# Design review: a minibinder against an Archangiaceae STAS/SEC14 domain-containing protein

The starting design was a 79-residue minibinder, modelled against a STAS/SEC14 domain-containing protein from Archangiaceae, or possibly one domain of it.

Target sequence: MLPDSSITFDDSHWPLRIVRFVGTPSSRQHEHYLETITTSLRRRERYVSVTDLTRVGLPTPEQRQRQVLWLQEHEGLIREVVLGMALVITSPDMRLSVSTVMHFKPLPVPYFVTAQEREAMGWAGARLEEQGLGLCPHEPKAGSGPRVASTSPR

Starting design: DDDEEEYEEQKRQYKALKAKYEKLKKNPNVSKESLEEFKELLKRIGYLLKKAKNDKEARRKVAKMLVFIYLFFFAFEFA

The binder's second helix lay along the target helix running from Asp93 to Phe104. Its third helix, rich in aromatic residues, met that same helix, the target loop around Leu58 and the target helix from Arg64 to Glu75. The interface was largely hydrophobic, with polar links that included a salt bridge from binder Arg44 to target Asp93.

All structures and binding changes described here came from computation, and none was observed in an experiment. Each mutant was made from the best design so far and compared with it.

## 1. Phe38→Tyr and Phe68→Tyr

Binder Phe38, in the second helix, touched target Thr100 and Phe104, while Phe68, in the third, met target Leu53, Met94 and Val98. The predicted binding verdict for the pair was steady, and neither change was kept.

Tyr38 held the same contacts. Tyr68 stayed on Met94 and hydrogen-bonded to the backbone of target Gly57, but left Leu53 and Val98. The new bond may have offset the lost packing, though the two changes were not tested separately.

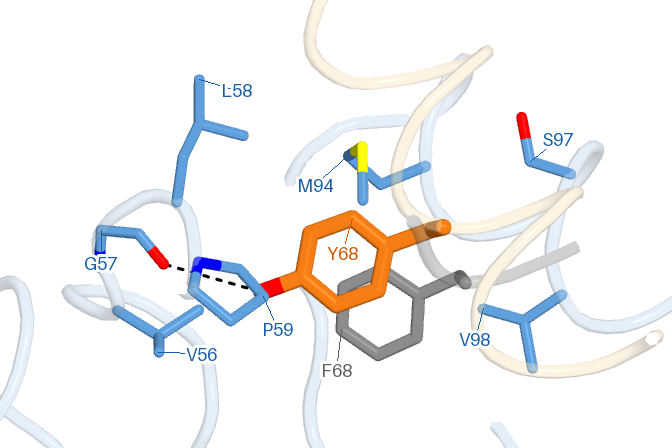
Phe68→Tyr near target Gly57, Met94 and Val98, with the old side chain in gray, the new one in orange and target residues in blue. These views use one predicted model apiece and draw its polar contacts as dashes; the text counts only contacts that most of the models share.

## 2. Ser34→Asp

Binder Ser34, in the second helix, lay against target His103 and Phe104 and hydrogen-bonded to the histidine. The substitution was predicted to reduce affinity for the target and was dropped.

Asp34 touched both residues but lacked the hydrogen bond. A carboxylate is costly to pull out of water, and here it probably found no partner to repay that cost.

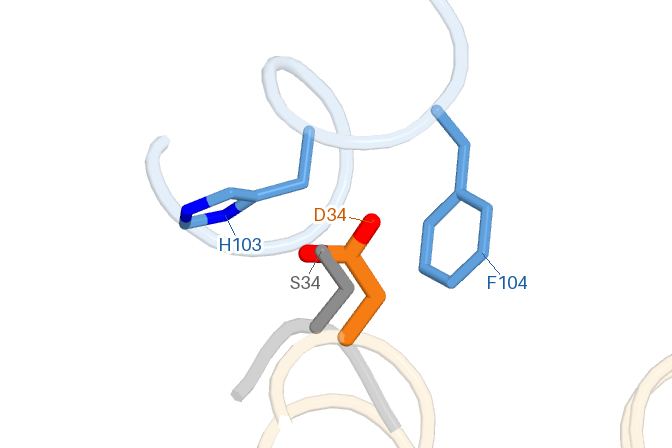
Ser34→Asp beside target His103 and Phe104.

## 3. Glu37→Leu

Binder Glu37 reached from the second helix across target Leu96, Ser99, Thr100 and His103, hydrogen-bonding to the serine and the histidine. Introducing leucine brought a decline in predicted binding, so glutamate stayed.

Leu37 touched only Thr100 and His103, without hydrogen bonds, and binder Ser34 lost its packing against His103. A branched, greasy side chain may have fitted awkwardly on this polar patch and disturbed its neighbours.

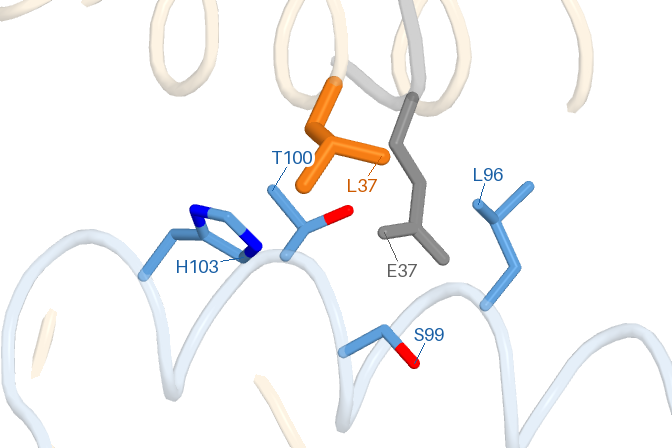
Glu37→Leu with target Leu96, Ser99, Thr100 and His103.

## 4. Phe73→Trp

Binder Phe73, in the third helix, rested on target Val101, Phe104 and Lys105. The tryptophan mutant was expected to bind more strongly, and it became the best design so far.

Trp73 had the same three partners. Its larger ring probably covered more of the nonpolar surface they offered, which can include the hydrocarbon stem of a lysine.

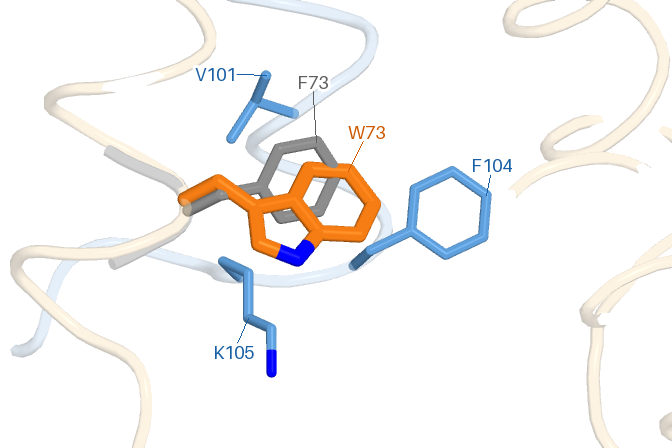
Phe73→Trp against target Val101, Phe104 and Lys105.

## 5. Lys64→Met

In the design now carrying Trp73, binder Lys64 of the third helix touched target Gly57 and Met94 and hydrogen-bonded to the backbone of Val56. With methionine, the computed verdict was improved binding, and the change was carried forward.

Met64 gave up the hydrogen bond but nestled among Val56, Gly57, Leu58 and Met94. Binder Phe72 and Phe74 also picked up contacts with target Val98 and Val68, respectively. A flexible, uncharged chain likely suited this hydrophobic corner better than a charged amine did.

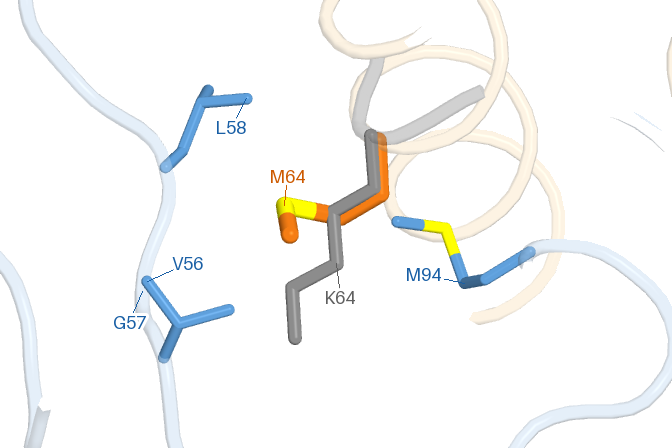
Lys64→Met among target Val56, Gly57, Leu58 and Met94.

## 6. Phe78→Leu

Binder Phe78, in the C-terminal tail, leaned on target Gln72 and Glu75. The substitution was predicted to be neutral for affinity and was not adopted.

Leu78 retained only Gln72. An aromatic ring lying on polar side chains at the edge of the interface had probably contributed little.

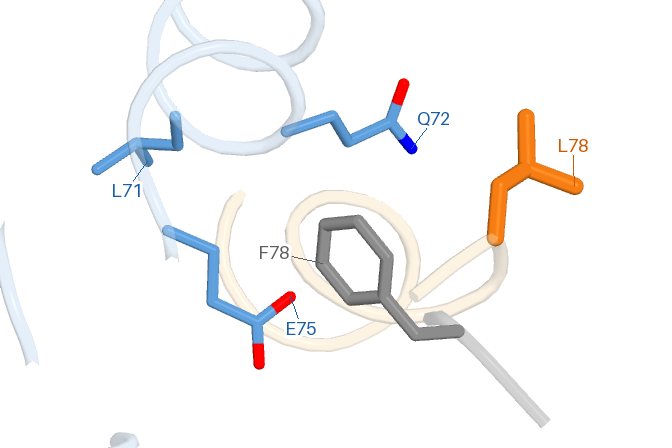
Phe78→Leu near target Gln72 and Glu75.

## 7. Tyr70→Lys

Binder Tyr70, in the third helix, contacted target Arg64 and Val68. Putting lysine there produced no appreciable shift in modelled binding, and tyrosine remained.

Lys70 still touched Arg64, placing two positive charges close together, and binder Val67 and Leu71 lost contact with that arginine. These contacts did not explain why the change was tolerated.

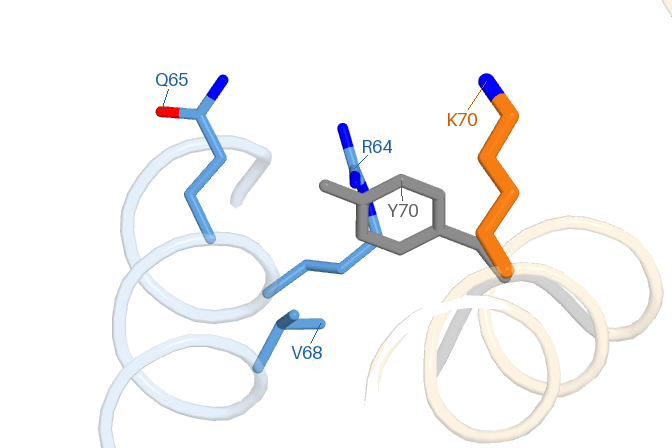
Tyr70→Lys beside target Arg64 and Val68.

## 8. Leu24→Tyr

Binder Leu24, in the first helix, touched only target Phe104. The tyrosine mutant was expected to bind on a par with the best design so far and was set aside.

Tyr24 met the same ring and found no further partner, suggesting that either side chain was enough to cover this edge of Phe104.

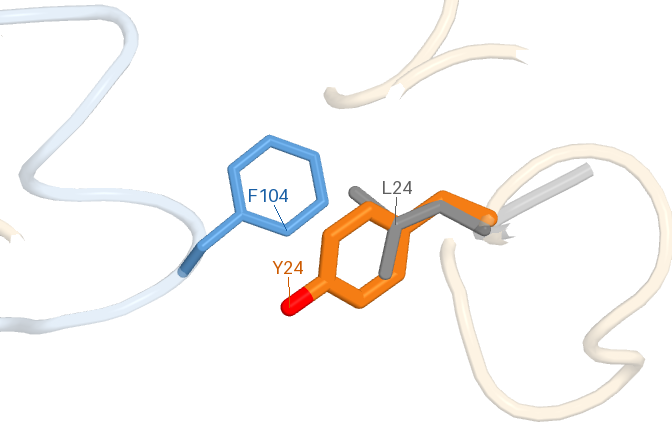
Leu24→Tyr next to target Phe104.

## 9. Leu41→His

Binder Leu41, in the second helix, sat against target Leu96, Ser97 and Thr100. The predicted verdict for histidine was greatly worsened binding, and it was discarded.

His41 kept all three partners and even added a hydrogen bond to Ser97. However, binder Glu37 lost its contact with Leu96 and its bond to His103, and binder Ile69 came away from Ser97. A flat, polar ring probably disrupted a snug aliphatic fit, at a cost the new bond could not cover.

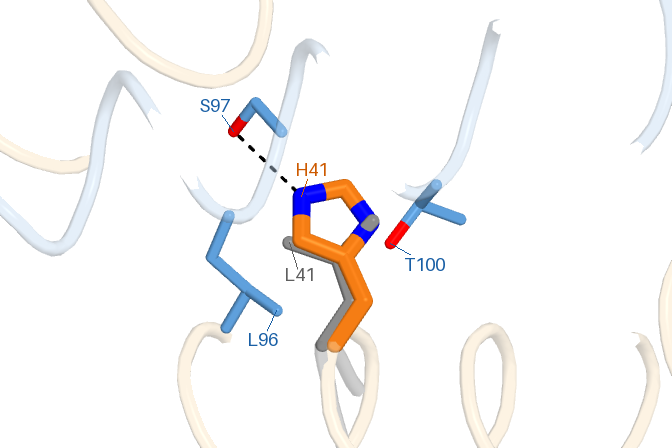
Leu41→His against target Leu96, Ser97 and Thr100.

## 10. Phe78→Tyr

This mutant returned to the binder's tail, where Phe78 touched target Gln72 and Glu75. The substitution left predicted affinity essentially unchanged and was not kept.

Tyr78 made no consistent contact with the target. Together with the leucine result, this suggested that position 78 was largely dispensable.

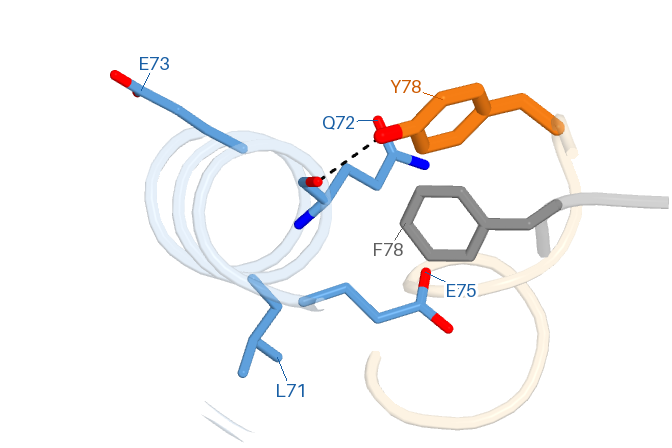
Phe78→Tyr with target Gln72 and Glu75.

## 11. Ile69→Leu

Binder Ile69, in the third helix, spanned target Ser97 and Val101. Introducing leucine led to a decline in computed binding, so isoleucine was retained.

Leu69 reached only Val101, and binder Phe72 lost target Val98. The two isomers are similarly hydrophobic, so shape was the likely cause: isoleucine branches nearer the backbone and apparently filled this space better.

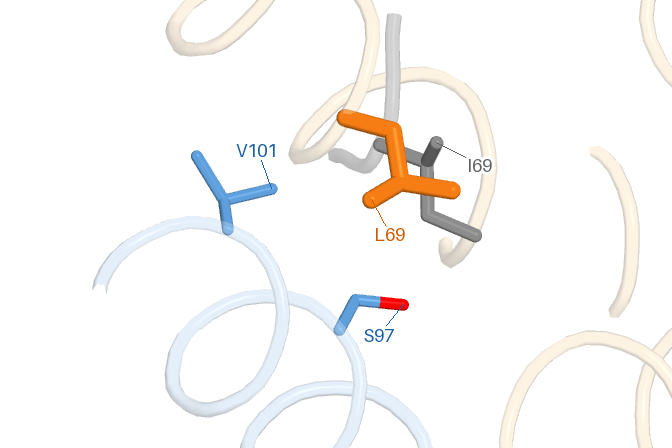
Ile69→Leu beside target Ser97 and Val101.

## 12. Phe68→Leu and Leu71→Trp

In the binder's third helix, Phe68 touched target Leu53, Met94 and Val98, and Leu71 touched target Arg64 and Gln67. The double mutant was expected to bind more weakly than the best design so far, and both changes were dropped.

Leu68 met Met94, Ser97 and Val98 but no longer reached Leu53. Trp71 lay against Gln67 and the target's own Leu71, leaving Arg64. Either a less well filled pocket or an oversized ring could have been responsible.

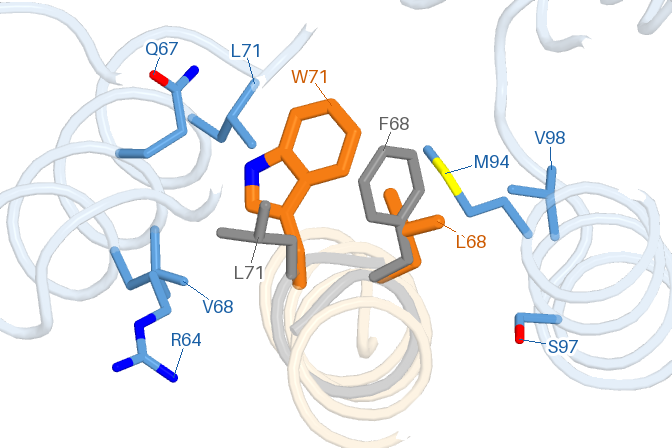
Phe68→Leu and Leu71→Trp with target Arg64, Gln67, Leu71, Met94, Ser97 and Val98.

## 13. Val67→Phe and Phe74→Tyr

Also in the third helix, binder Val67 contacted target Leu58, Pro59 and Arg64, while Phe74 touched target Val68 and made a backbone hydrogen bond to Gln72. The modelled verdict was improved binding, and both changes entered the best design so far.

Phe67 presented a broader face to the same three residues. Tyr74 kept the backbone bond but left Val68, and binder Phe68 lost target Leu53 and Val98. Aromatic packing against the proline and arginine was a plausible source of the gain, but no mutant isolated it.

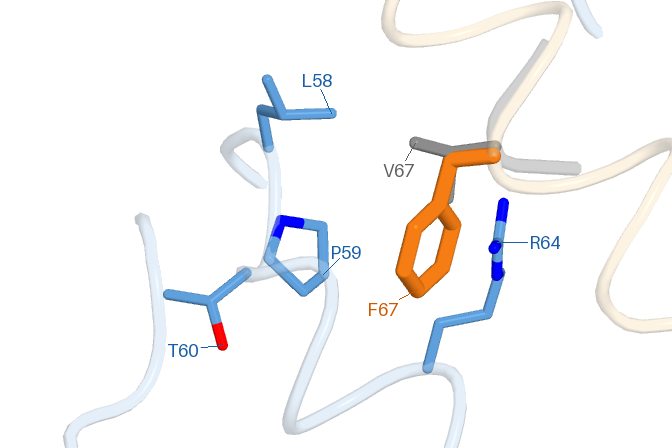
Val67→Phe against target Leu58, Pro59 and Arg64.

## 14. Phe72→Val and Ala75→Leu

Binder Phe72, in the third helix, was surrounded by target Val98, Val101, Met102 and Leu107, and Ala75, a turn further on, touched target Leu71. Together the substitutions were predicted to reduce affinity sharply, and neither was kept.

Val72 reached only Val101, while Leu75 gained no new partner. Binder Phe67 also lost target Leu58. Emptying a hydrophobic pocket seemed the likeliest cause, although crowding by Leu75 could not be excluded.

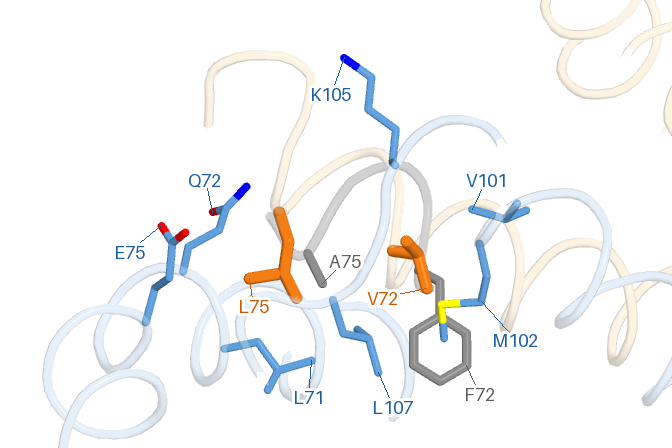
Phe72→Val and Ala75→Leu with target Leu71, Val101, Met102 and Leu107.

## 15. Met65→Asn

Binder Met65, in the third helix, touched only target Asp93. Introducing asparagine lowered predicted binding, and methionine stayed.

Asn65 kept Asp93, added contact with target Met94, and hydrogen-bonded to the Met94 backbone and to Ser97. The added contacts did not account for the decline. Asparagine's poor helix propensity, or the cost of removing its amide from water, may have outweighed them.

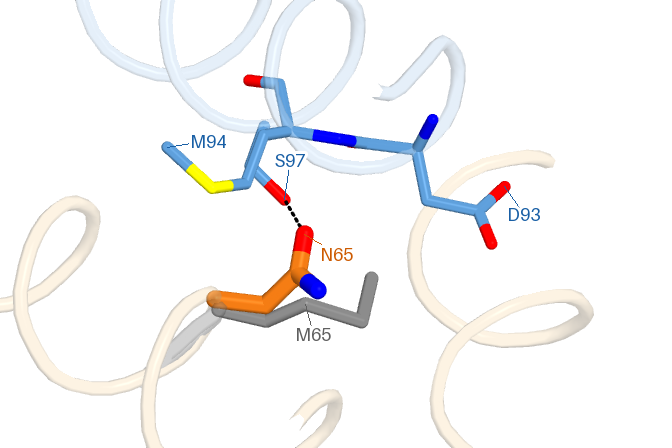
Met65→Asn near target Asp93, Met94 and Ser97.

## 16. Glu37→Ala

Binder Glu37 now lay against target Leu96, Ser99 and Thr100, still hydrogen-bonded to Ser99 and His103. For the alanine mutant, expected binding was level with the best design so far, which stayed as it was.

Ala37 touched only His103, but binder Glu33 gained contact with that histidine and Ser34 hydrogen-bonded to it. The glutamate's bonds therefore looked replaceable. Leucine's earlier penalty, in a different background, may have owed more to its shape than to losing them.

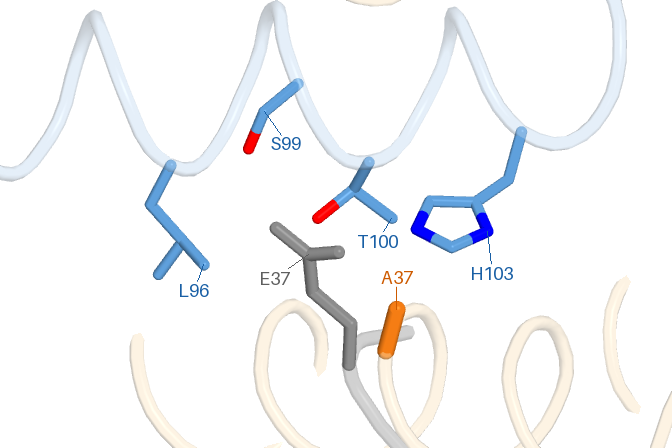
Glu37→Ala with target Leu96, Ser99, Thr100 and His103.

## 17. Trp73→Leu

Binder Trp73 covered target Val101, Phe104 and Lys105. The predicted verdict for leucine was worsened binding, so tryptophan was retained.

Leu73 reached only Val101. With tryptophan ahead of both phenylalanine and leucine, this site appeared to reward a broad aromatic surface.

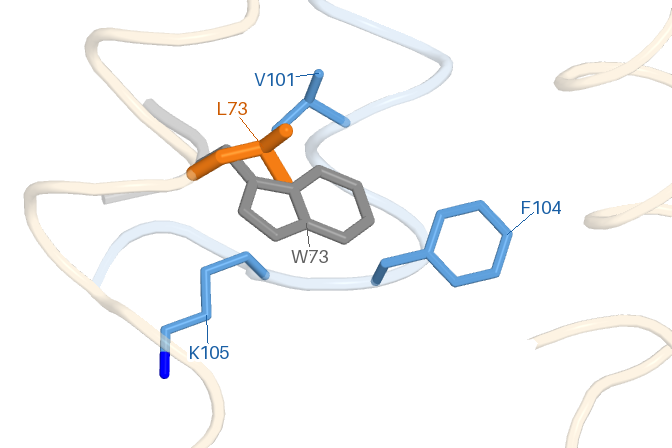
Trp73→Leu beside target Val101, Phe104 and Lys105.

## The resulting design

The best design overall was mutant 13, carrying Lys64→Met, Val67→Phe, Phe73→Trp and Phe74→Tyr, all in the third helix. It was predicted to bind far better than the starting design, and its interface was modelled with confidence.

Final design: DDDEEEYEEQKRQYKALKAKYEKLKKNPNVSKESLEEFKELLKRIGYLLKKAKNDKEARRKVAMMLFFIYLFWYAFEFA

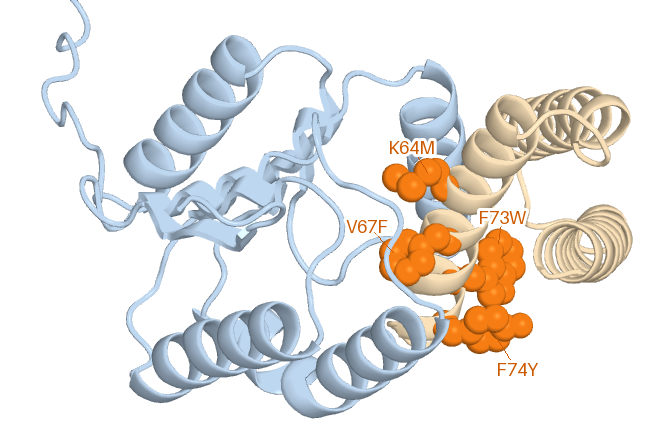
The whole final complex, with the target in pale blue, the binder in pale orange and the side chains that differ from the start as orange spheres.

## What the target wants from a binder

The predictions favored close hydrophobic coverage of the target's Asp93–Phe104 helix and Val56–Pro59 loop. On the binder, that meant leucine at 41 against target Leu96, Ser97 and Thr100, isoleucine at 69 over Ser97 and Val101, and tryptophan at 73 across Val101, Phe104 and Lys105. Methionine was preferred to lysine at 64 and to asparagine at 65. Phenylalanine also looked desirable at 72, in the target's Val98–Met102–Leu107 pocket, and at 67, beside Pro59 and Arg64, though both inferences rested on paired changes.

Binder positions 24, 70 and 78 tolerated the replacements tried, and 37 accepted alanine but not leucine. The predictions argued against aspartate at 34, smaller side chains at 73 and probably 72, and polar residues at 41 or 65. At those last two positions, new hydrogen bonds came with weaker predicted binding, so a well-fitting nonpolar side chain was the safer choice.